Designing an antibody against an MSP domain-containing protein

The binder covers a patch of strands and loops where acidic and basic side chains mingle with prolines and other nonpolar residues. This surface belongs to an MSP domain-containing protein from Flavipsychrobacter stenotrophus. All structures and effects on binding here are a model's informed guesses, not measurements.

Target: MSNSIPQVKLANVDSAHTTFATILTNPRLTTGLPNCKVTEFTISFTIKDGKTFGPYPTHGNMLTDEQKIVLKNIRNEHVRILVERINIRCDEQDFQPKNIVLDF

Starting antibody Fv: VH: EVQLLESGPELVRLGASVKVSCKASGYTFTDNHMYWVKQSHGKSLEWIGYINPYIDRTSYNQKFKGKATLTVDKSSSTAFMHLNSLTSEDSAVYYCARDFYDPVSGKIDAYWGQGTSVTVSS VL: DIVMTQAAPSVPVTPGESVSISCRSSKSLDESDLVTYLYWFLQRPGQSPQLLIYRASNRASGVPDRFSGSGSGTAFTLRISKVEAEDVGVYYCMQDKTRQLTFGGGTKLDVK

Folding the sequences together gives this model.
């Protein structure tokens, strides 16, 4: 009976540490449940000196072309990615999963 | 230029309902959430809820569930807040506020309506 | 709900001097070491609130350099250097970590 909110992953990454190529190859959020879809999220990119790009509120489950361009421009930095304010819709019910923190 | 224009002051009777409007211009209306905030005279700000106009999803402060209903009309870029069963505690200034995040540039800009005074009289 | 406390209801200040306004939260507003979900607003007399600081330490667009925010965890400070007459108003902290947004009680800056 006790069900946690479905997990969301960026680029299907299971660990907190990944690569720029992994993110760019699959720049989307997924749930792993066929009846659930990511409907919105907010993403930001922070580099080592503390400078943050974003936050970028986003409709749907895909990084926008503009966001991919930002990420490409900082691809040689140590980039920490925060995905927050995620909404998933499962059938007709909304859920707010935990934030995602990744780096490359 | 982003602008939020709220409807004018309301004087309403105890037990009645009121609908406050917030006309948005200067940006794509469905790109941002619209927040509603209450400020009673001499008191702090209270968040009422927000609506995501892209998918019509609402989220409410538990205190205002059953009191406030948030809707939008996408064709007119207008957000609405309906308050029912008014009591003297509902007398306040009500603000609409677009969330601060620009989905393209990532810049943070503050955009609030001018406020709508609601006065509940016996 | 996360309770936001501004212990000082008002602070007097002379133009040209600096002032600090404090805010505390009942729970940490940090998400990792990446973001702190703390915001500062100014409401000038007769006006709508204006965002000054987002995410604890970042100035919103068009906000002068004399405004700065600091703090993490549960304790936060808004500093205003070289206070000007137009800085009069009520300053509110706010958190949005839980999506159940809460505001502090406000601190009135009384510019003499």
């Amino acid at each position: 009976m006790s069900n946690s909110i479905p997990q969301v992953k960026l680029a299907n990454v299971d660990s907190a540490h990944t690569t720029f190529a992994t993110i760019l190859t699959n720049p989307r959020l997924t749930t792993g449940l066929p009846n659930c879809k990511v409907t919105e999220f907010t993403i930001s990119f922070t580099i080592k000196d503390g400078k943050t790009f974003g936050p970028y509120p986003t409709h749907g489950n895909m990084l926008t072309d503009e966001q991919k361009i930002v990420l490409k421009n900082i691809r040689n930095e140590h980039v920490r990615i925060l995905v927050e304010r995620i909404n998933i819709r499962c059938d007709e019910q909304d859920f707010q999963p935990k934030n995602i923190v990744l780096d490359f | 230029e982003v602008q939020l224009l709220e409807s004018g002051p309301e004087l309403v009777r105890l037990g009645a309902s009121v609908k406050v409007s917030c006309k948005a211009s200067g940006y794509t209306f469905t790109d941002n959430h619209m927040y509603w905030v209450k400020q009673s005279h001499g008191k702090s700000l209270e968040w009422i809820g927000y609506i995501n106009p892209y998918i019509d999803r609402t989220s409410y402060n538990q205190k205002f569930k059953g009191k406030a209903t948030l809707t939008v009309d996408k064709s007119s870029s207008t957000a609405f807040m309906h308050l029912n069963s008014l009591t003297s505690e509902d007398s306040a200034v009500y603000y609409c506020a677009r969330d601060f995040y620009d989905p393209v540039s990532g810049k943070i800009d503050a955009y609030w309506g001018q406020g709508t005074s609601v006065t509940v009289s016996s | 709900d996360i309770v936001m406390t501004q212990a000082a209801p008002s602070v007097p200040v002379t133009p040209g001097e600096s002032v600090s306004i404090s805010c505390r939260s009942s729970k940490s507003l940090d998400e990792s070491d990446l973001v702190t979900y703390l915001y500062w607003f100014l409401q000038r007399p007769g006006q709508s609130p204006q965002l000054l600081i987002y995410r604890a330490s970042n100035r919103a667009s068009g906000v002068p350099d004399r405004f700065s925010g600091s703090g993490s965890g549960t304790a936060f400070t808004l500093r205003i250097s070289k206070v000007e007459a137009e800085d009069v108003g009520v300053y509110y902290c706010m958190q949005d970590k839980t999506r159940q947004l809460t505001f502090g009680g406000g601190t009135k800056l009384d510019v003499k």

Residues marked HC (heavy chain) or LC (light chain) belong to the binder, and unmarked ones to the target. Numbering is sequential along each chain. Each candidate is compared with the baseline, the best design up to that point.

HC Phe100 has no steady target contact, and HC Gly106 grazes Gly54, Pro55 and Tyr56. If HC F100E and HC G106S were made, would predicted binding suffer? No, it would improve, and this candidate becomes the baseline. Neither new residue holds a steady contact, and LC Arg99 lets go of Gln96 and the Ile86 backbone, so the contacts do not explain the gain.

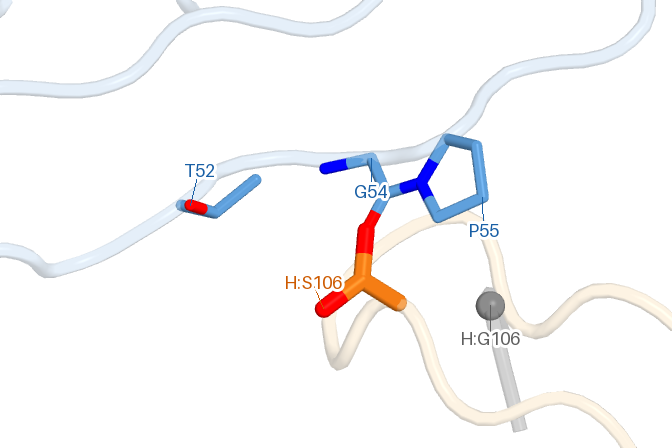
HC G106S near Thr52, Gly54 and Pro55, with the old binder laid onto the new pose, the old side chain gray, the new one orange and target residues blue. These views use one predicted model apiece and draw its polar contacts as dashes; only those that persist from model to model count as bonds in the text.

HC Ser106 has no steady partner, while LC Ser32 hydrogen-bonds to Arg80. Would HC S106G with LC S32D be expected to raise or lower binding? Lower it, most likely by a lot. The glycine skims Gly54 and Pro55, and the aspartate only brushes Arg80 and Val101. Opposite charges need suitable geometry to pair, and the lost hydrogen bond may be the cost.

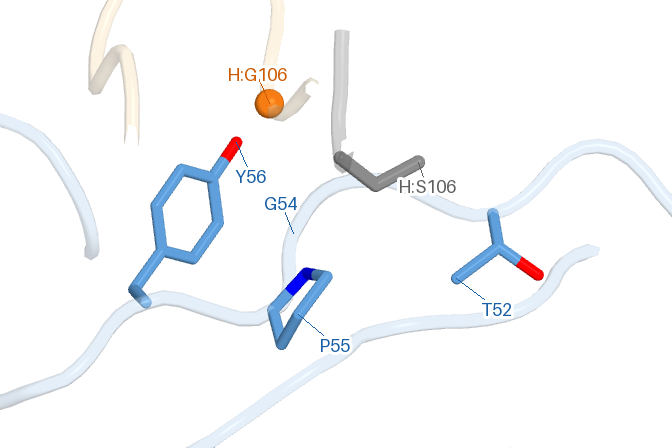
HC S106G near Thr52, Gly54, Pro55 and Tyr56.

HC Ile55 lightly touches Thr39, Glu40 and Arg89, and LC Lys97 has no steady contact. True or false: with HC I55D and LC K97Y, predicted binding falls below the baseline? False; it improves, and both mutations are kept. The aspartate finds no steady partner and the tyrosine just reaches Asn99. The benefit may be indirect: HC Asp99 gains a salt bridge with Arg85, LC Tyr37 hydrogen-bonds to Asn99, and LC Arg55 no longer sits close to the like charge of Arg85.

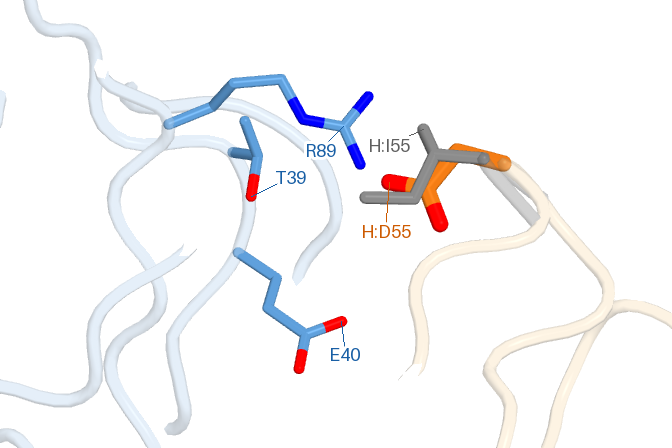
HC I55D near Thr39, Glu40 and Arg89.

In this baseline, HC Ser106 hydrogen-bonds to the Gly54 backbone, and LC Ser32 to Arg80. Is a candidate with HC S106G and LC S32D now predicted to bind more tightly or more loosely? Much more loosely. Both hydrogen bonds go, the aspartate rests against nonpolar Val101, and HC Asp99 loses Arg85. The small hydroxyl side chains seem to suit these sites, though their contributions cannot be separated.

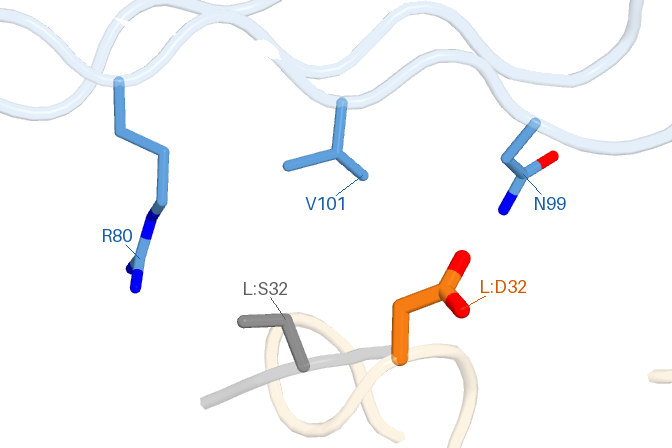
LC S32D near Arg80, Asn99 and Val101.

HC Tyr54 lies against His59, and LC Tyr39 grazes Arg85. Do HC Y54L and LC Y39S leave predicted binding better or worse? Worse. The leucine still meets His59, but the serine has no steady contact and the salt bridge from HC Asp99 to Arg85 disappears. Leucine may match the histidine ring less well, or LC Tyr39 may help organize the groups around Arg85.

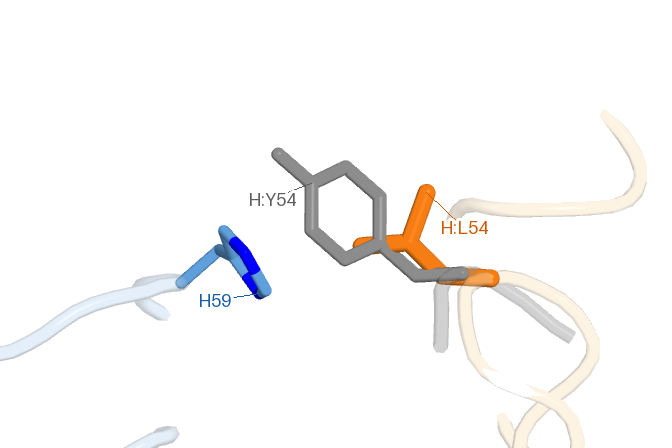
HC Y54L beside His59.

HC Ser105 has no steady contact, whereas HC Ser106 bonds to Gly54 and LC Ser32 to Arg80. If HC S105T, HC S106G and LC S32D were made together, would predicted binding suffer? Yes, greatly. The threonine finds no partner, the pose shifts, and both serine hydrogen bonds vanish, along with the bond from LC Glu31 to Asn99. An extra methyl group away from the target apparently cannot compensate.

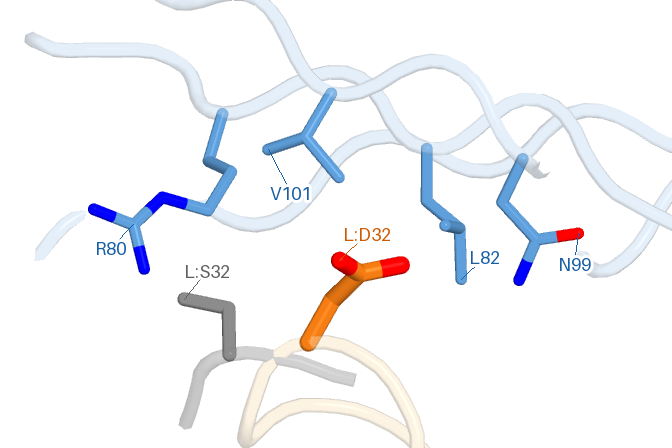
LC S32D near Arg80, Leu82, Asn99 and Val101.

HC Asp99 pairs with Arg85, LC Ser32 bonds to Arg80, and LC Leu34 nestles against Thr46, Arg80 and Val101. Would HC D99E, LC S32Y and LC L34F be expected to raise or lower binding? Lower it, most likely. The pose shifts, the glutamate and tyrosine have no steady contacts, and the phenylalanine keeps Arg80 and Val101 but loses Thr46. Each replacement is larger, so fit may be the problem, even where charge is preserved.

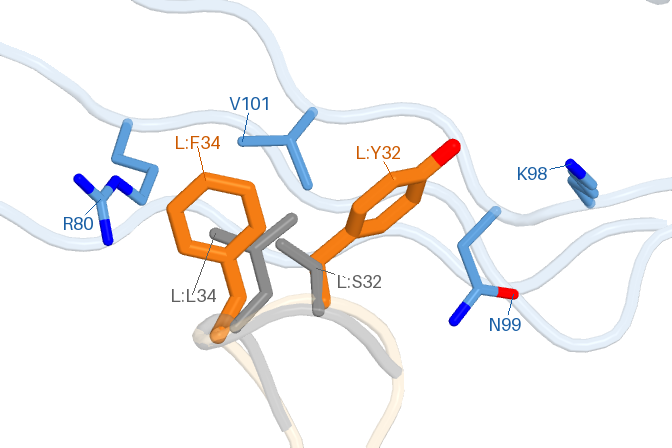
LC L34F and LC S32Y near Arg80, Lys98, Asn99 and Val101, with the old binder laid onto the new pose.

LC Tyr37 hydrogen-bonds to Glu84 and Asn99, and LC Asp96 forms a salt bridge with Arg85. True or false: with LC Y37K and LC D96Y, predicted binding no longer matches the baseline? True, it is far weaker. The binder cannot be placed reliably, so the new contacts are unknown. A flexible lysine may be unable to bridge the tyrosine's partners, and a neutral ring cannot balance Arg85.

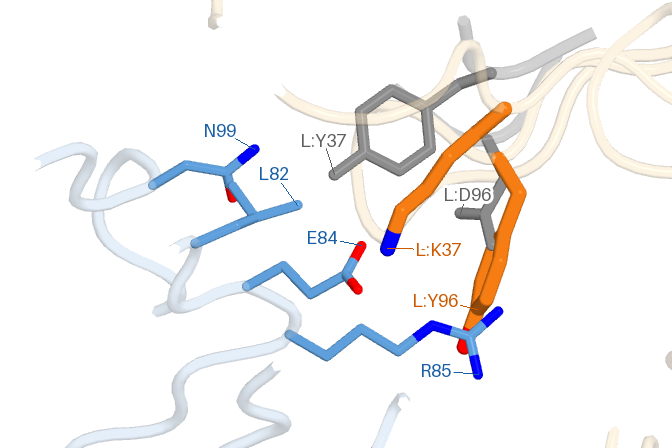
LC Y37K and LC D96Y near Leu82, Glu84, Arg85 and Asn99, with the candidate laid onto the baseline's pose.

HC Tyr101 rests on Pro55, Pro57 and Arg85 and hydrogen-bonds to that arginine, while LC Arg99 touches Arg85 despite their like charges. Is the candidate with HC Y101K and LC R99N predicted to bind more tightly or more loosely? Far more loosely. The asparagine settles against Gln96, but the lysine holds no steady contact. Prolines pair well with aromatic rings, and a positive charge probably serves poorly beside Arg85.

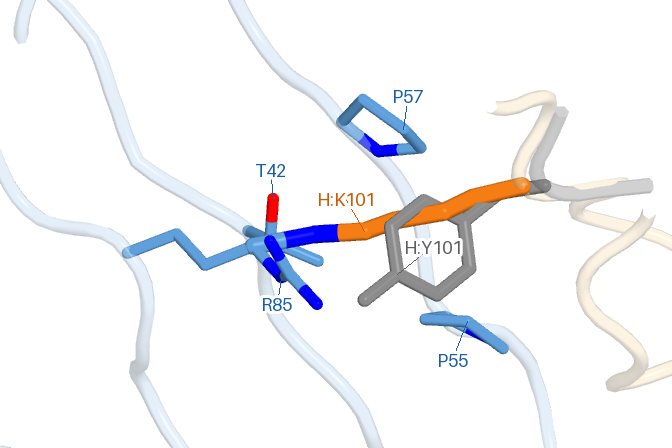
HC Y101K near Thr42, Pro55, Pro57 and Arg85.

LC Glu31 bonds to Asn99 and touches Val101, LC Asp33 pairs with Arg80, and LC Tyr37 bonds to Glu84 and Asn99. Do LC E31D, LC D33L and LC Y37F leave predicted binding better or worse? Far worse, and no dependable pose emerges. Shortening one acid, removing another and deleting a hydroxyl probably dismantles this loop's polar network, though no single mutation can be blamed.

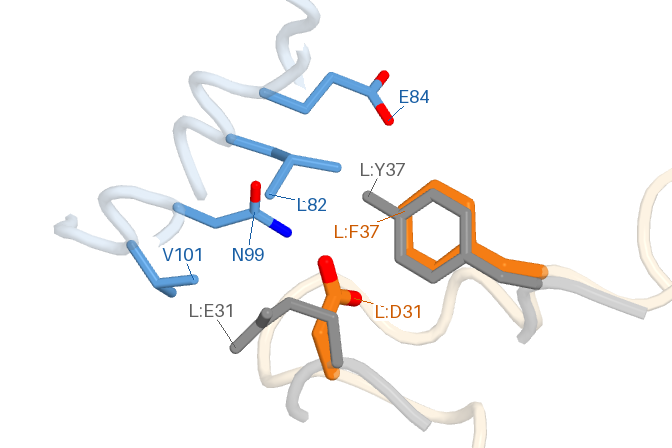
LC Y37F and LC E31D near Leu82, Glu84, Asn99 and Val101, with the candidate laid onto the baseline's pose.

HC Tyr101 covers Pro55 and Pro57 and bonds to Arg85, and LC Arg55 forms a salt bridge with Glu84. If HC Y101L and LC R55Y were made, would predicted binding suffer? Yes, severely. The leucine keeps the same neighbors without the hydrogen bond, and the new tyrosine merely brushes Pro55. Nonpolar contact seems insufficient to replace these polar interactions.

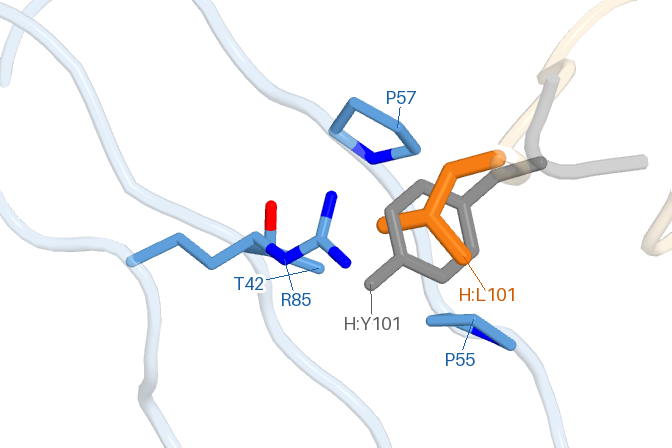
HC Y101L near Thr42, Pro55, Pro57 and Arg85.

HC Tyr54 leans on His59, and LC Arg55 pairs with Glu84. Would HC Y54Q with LC R55T be expected to raise or lower binding? Lower it sharply, most likely. The binder's position becomes too uncertain to read contacts from. Glutamine has no ring to offer His59, and threonine has neither the reach nor the charge for Glu84, so either loss could matter.

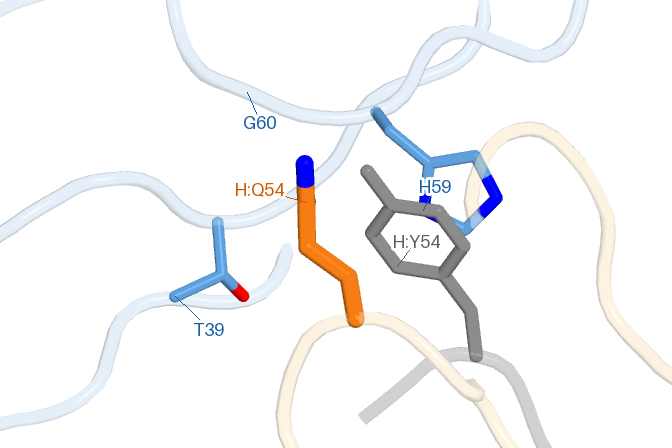
HC Y54Q near Thr39, His59 and Gly60.

HC Glu100 has no steady contact, HC Ser106 bonds to Gly54, and LC Ser32 bonds to Arg80. True or false: HC E100F, HC S106G and LC S32D weaken predicted binding? True, by a wide margin. Neither new HC residue holds the target, and the aspartate skims Asn99 and Val101. The pose shifts and LC Asp33 loses its salt bridge with Arg80, suggesting that another acid in this loop may unsettle its neighbors.

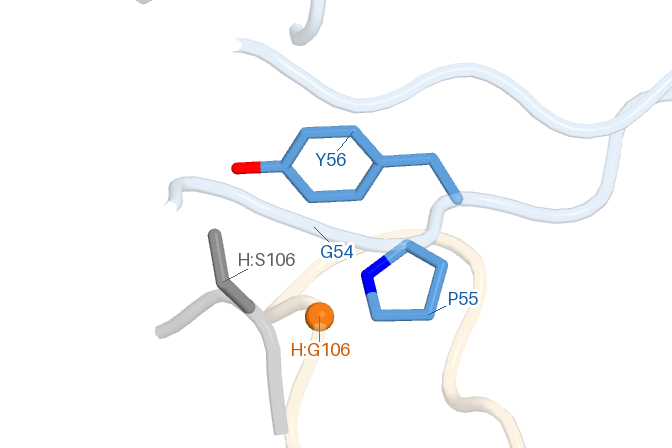
HC S106G near Gly54, Pro55 and Tyr56, with the old binder laid onto the new pose.

HC Asp99 pairs with Arg85, and LC Tyr97 just reaches Asn99. Is the candidate with HC D99N and LC Y97R predicted to bind more tightly or more loosely? Much more loosely. The asparagine loses the salt bridge, the new arginine grazes Arg85, and LC Arg55 also ends up near Arg85. Removing negative charge while adding positive charge probably makes this pocket less hospitable to the target's arginine.

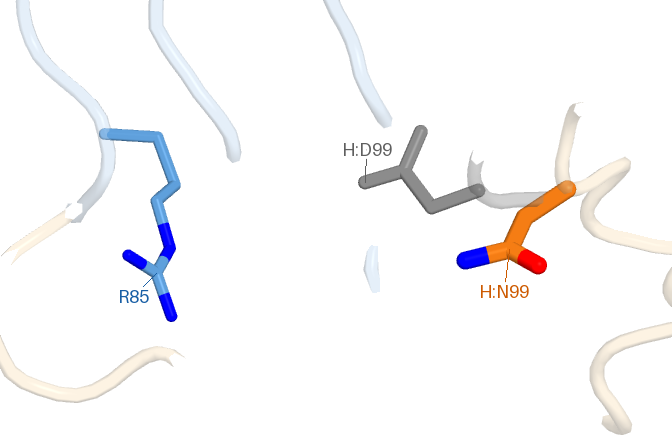
HC D99N near Arg85.

HC Val104 has no steady contact, while HC Ser106 and LC Ser32 bond to Gly54 and Arg80 respectively. Do HC V104R, HC S106G and LC S32D leave predicted binding better or worse? Far worse. The arginine finds no partner, the pose shifts, and HC Asp99 and LC Glu31 lose their bonds to Arg85 and Asn99. As before, giving up the serines is the likely cause.

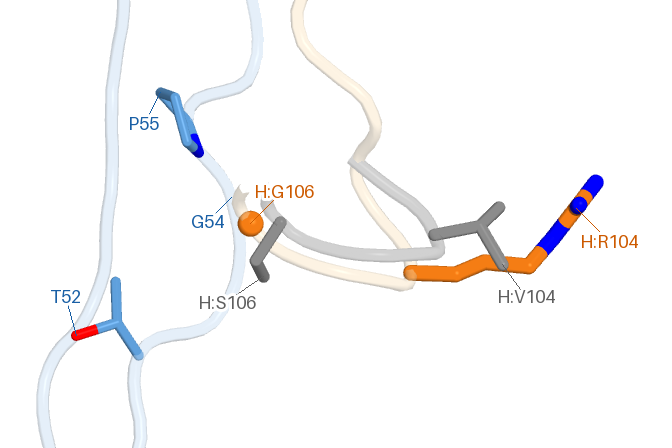
HC S106G and HC V104R near Thr52, Gly54 and Pro55.

HC Arg57 pairs with Glu40, bonds to Asn87 and touches Asp94; HC Ser59 grazes Gln96; and HC Pro103 rests on Tyr56. If HC R57T, HC S59T and HC P103V were made, would predicted binding suffer? No, it would improve, and all three enter the baseline. HC Thr57 keeps only the Asp94 contact, but HC Thr59 hydrogen-bonds to Gln96, HC Val103 meets Pro57, and the HC Thr58 backbone bonds to Asp94. Shedding the long arginine may let this stretch sit closer, outweighing the lost salt bridge.

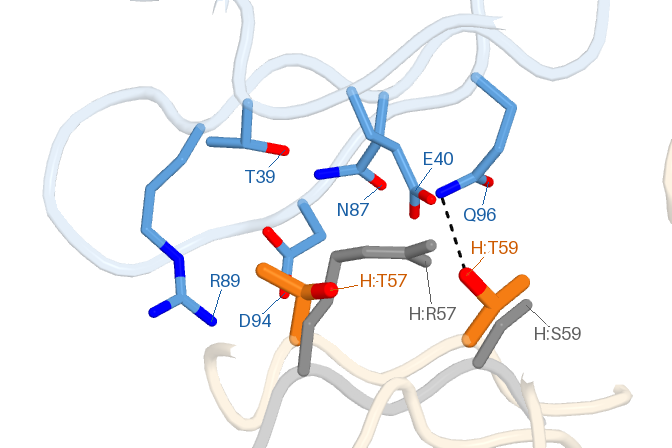
HC R57T and HC S59T near Glu40, Asn87, Asp94 and Gln96.

HC Thr58 bonds to Asp94 through its backbone, and LC Arg99 touches Gln96 and the like-charged Arg85. Would HC T58N with LC R99Y be expected to raise or lower binding? Lower it substantially, most likely. The asparagine keeps the backbone bond, and the tyrosine bonds to the Arg85 backbone. However, HC Glu100, which pairs with Arg85 in this baseline, loses that salt bridge, as does LC Asp96. The ring may disturb how Arg85 sits among the acids.

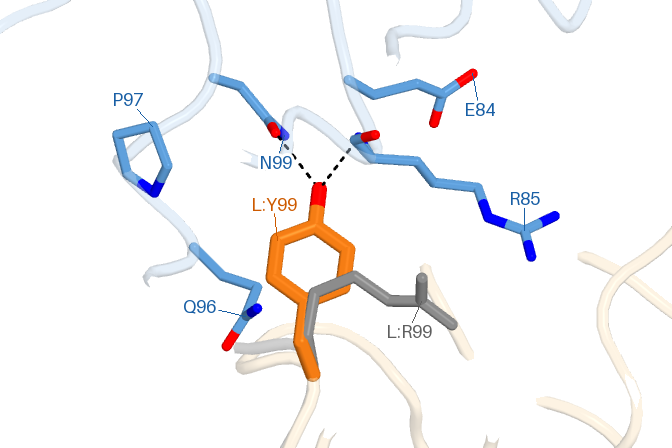
LC R99Y near Glu84, Arg85, Gln96 and Asn99.

HC Thr57 touches Asp94, and LC Val35 sits against Leu82. True or false: with HC T57F and LC V35T, predicted binding falls below the baseline? True, it falls a long way. The phenylalanine reaches Asn87 as well as Asp94, but the threonine scarcely meets Leu82. A nonpolar ring among polar groups and a hydroxyl beside leucine are both plausible mismatches.

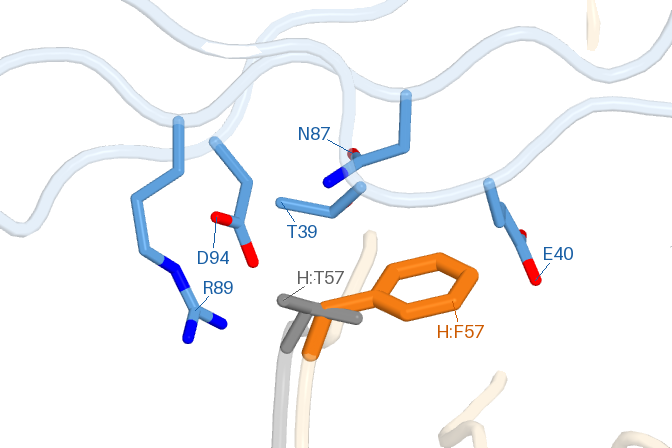
HC T57F near Glu40, Asn87, Arg89 and Asp94.

The best design overall carries HC I55D, R57T, S59T, F100E, P103V and G106S, plus LC K97Y. It is predicted to bind far better than the starting antibody, with a confidently modelled interface.

Final design: VH: EVQLLESGPELVRLGASVKVSCKASGYTFTDNHMYWVKQSHGKSLEWIGYINPYDDTTTYNQKFKGKATLTVDKSSSTAFMHLNSLTSEDSAVYYCARDEYDVVSSKIDAYWGQGTSVTVSS VL: DIVMTQAAPSVPVTPGESVSISCRSSKSLDESDLVTYLYWFLQRPGQSPQLLIYRASNRASGVPDRFSGSGSGTAFTLRISKVEAEDVGVYYCMQDYTRQLTFGGGTKLDVK

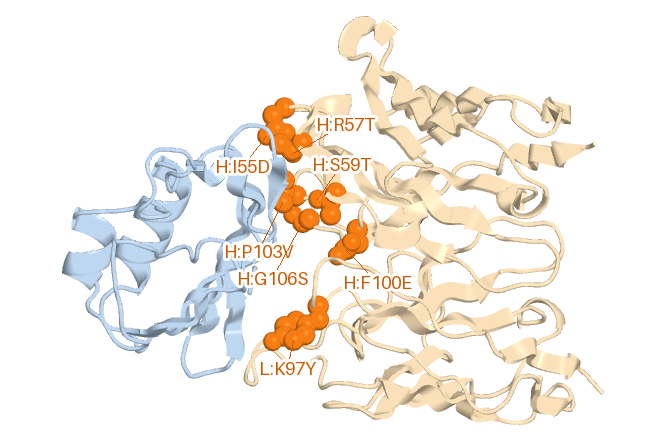
The whole final complex, with the target pale blue, the binder pale orange and side chains that differ from the start as orange spheres.

Because the mutations come in groups, lessons about single positions remain inferences. The predictions favor acids around Arg85, supplied by HC Asp99, HC Glu100 and LC Asp96, and a positive LC Arg55 opposite Glu84. They favor small polar partners for Arg80, namely LC Ser32 and LC Asp33, with LC Glu31 and LC Tyr37 hydrogen-bonding to Asn99 and the tyrosine also to Glu84.

Elsewhere, the favored design lays HC Tyr101 over Pro55 and Pro57, HC Tyr54 against His59, and aliphatic LC Leu34 and LC Val35 against Thr46 and Leu82 respectively. Compact threonines at HC 57 to 59 meet Asp94 and Gln96, while HC His33 and HC Asn52 hydrogen-bond to Glu40.

The predictions argue against combining HC S106G with LC S32D, stripping the interface tyrosines of their rings or hydroxyls, and neutralizing the acids near Arg85. They also favor leaving LC Arg99 in place despite its charge, since both candidates that replace it fare far worse.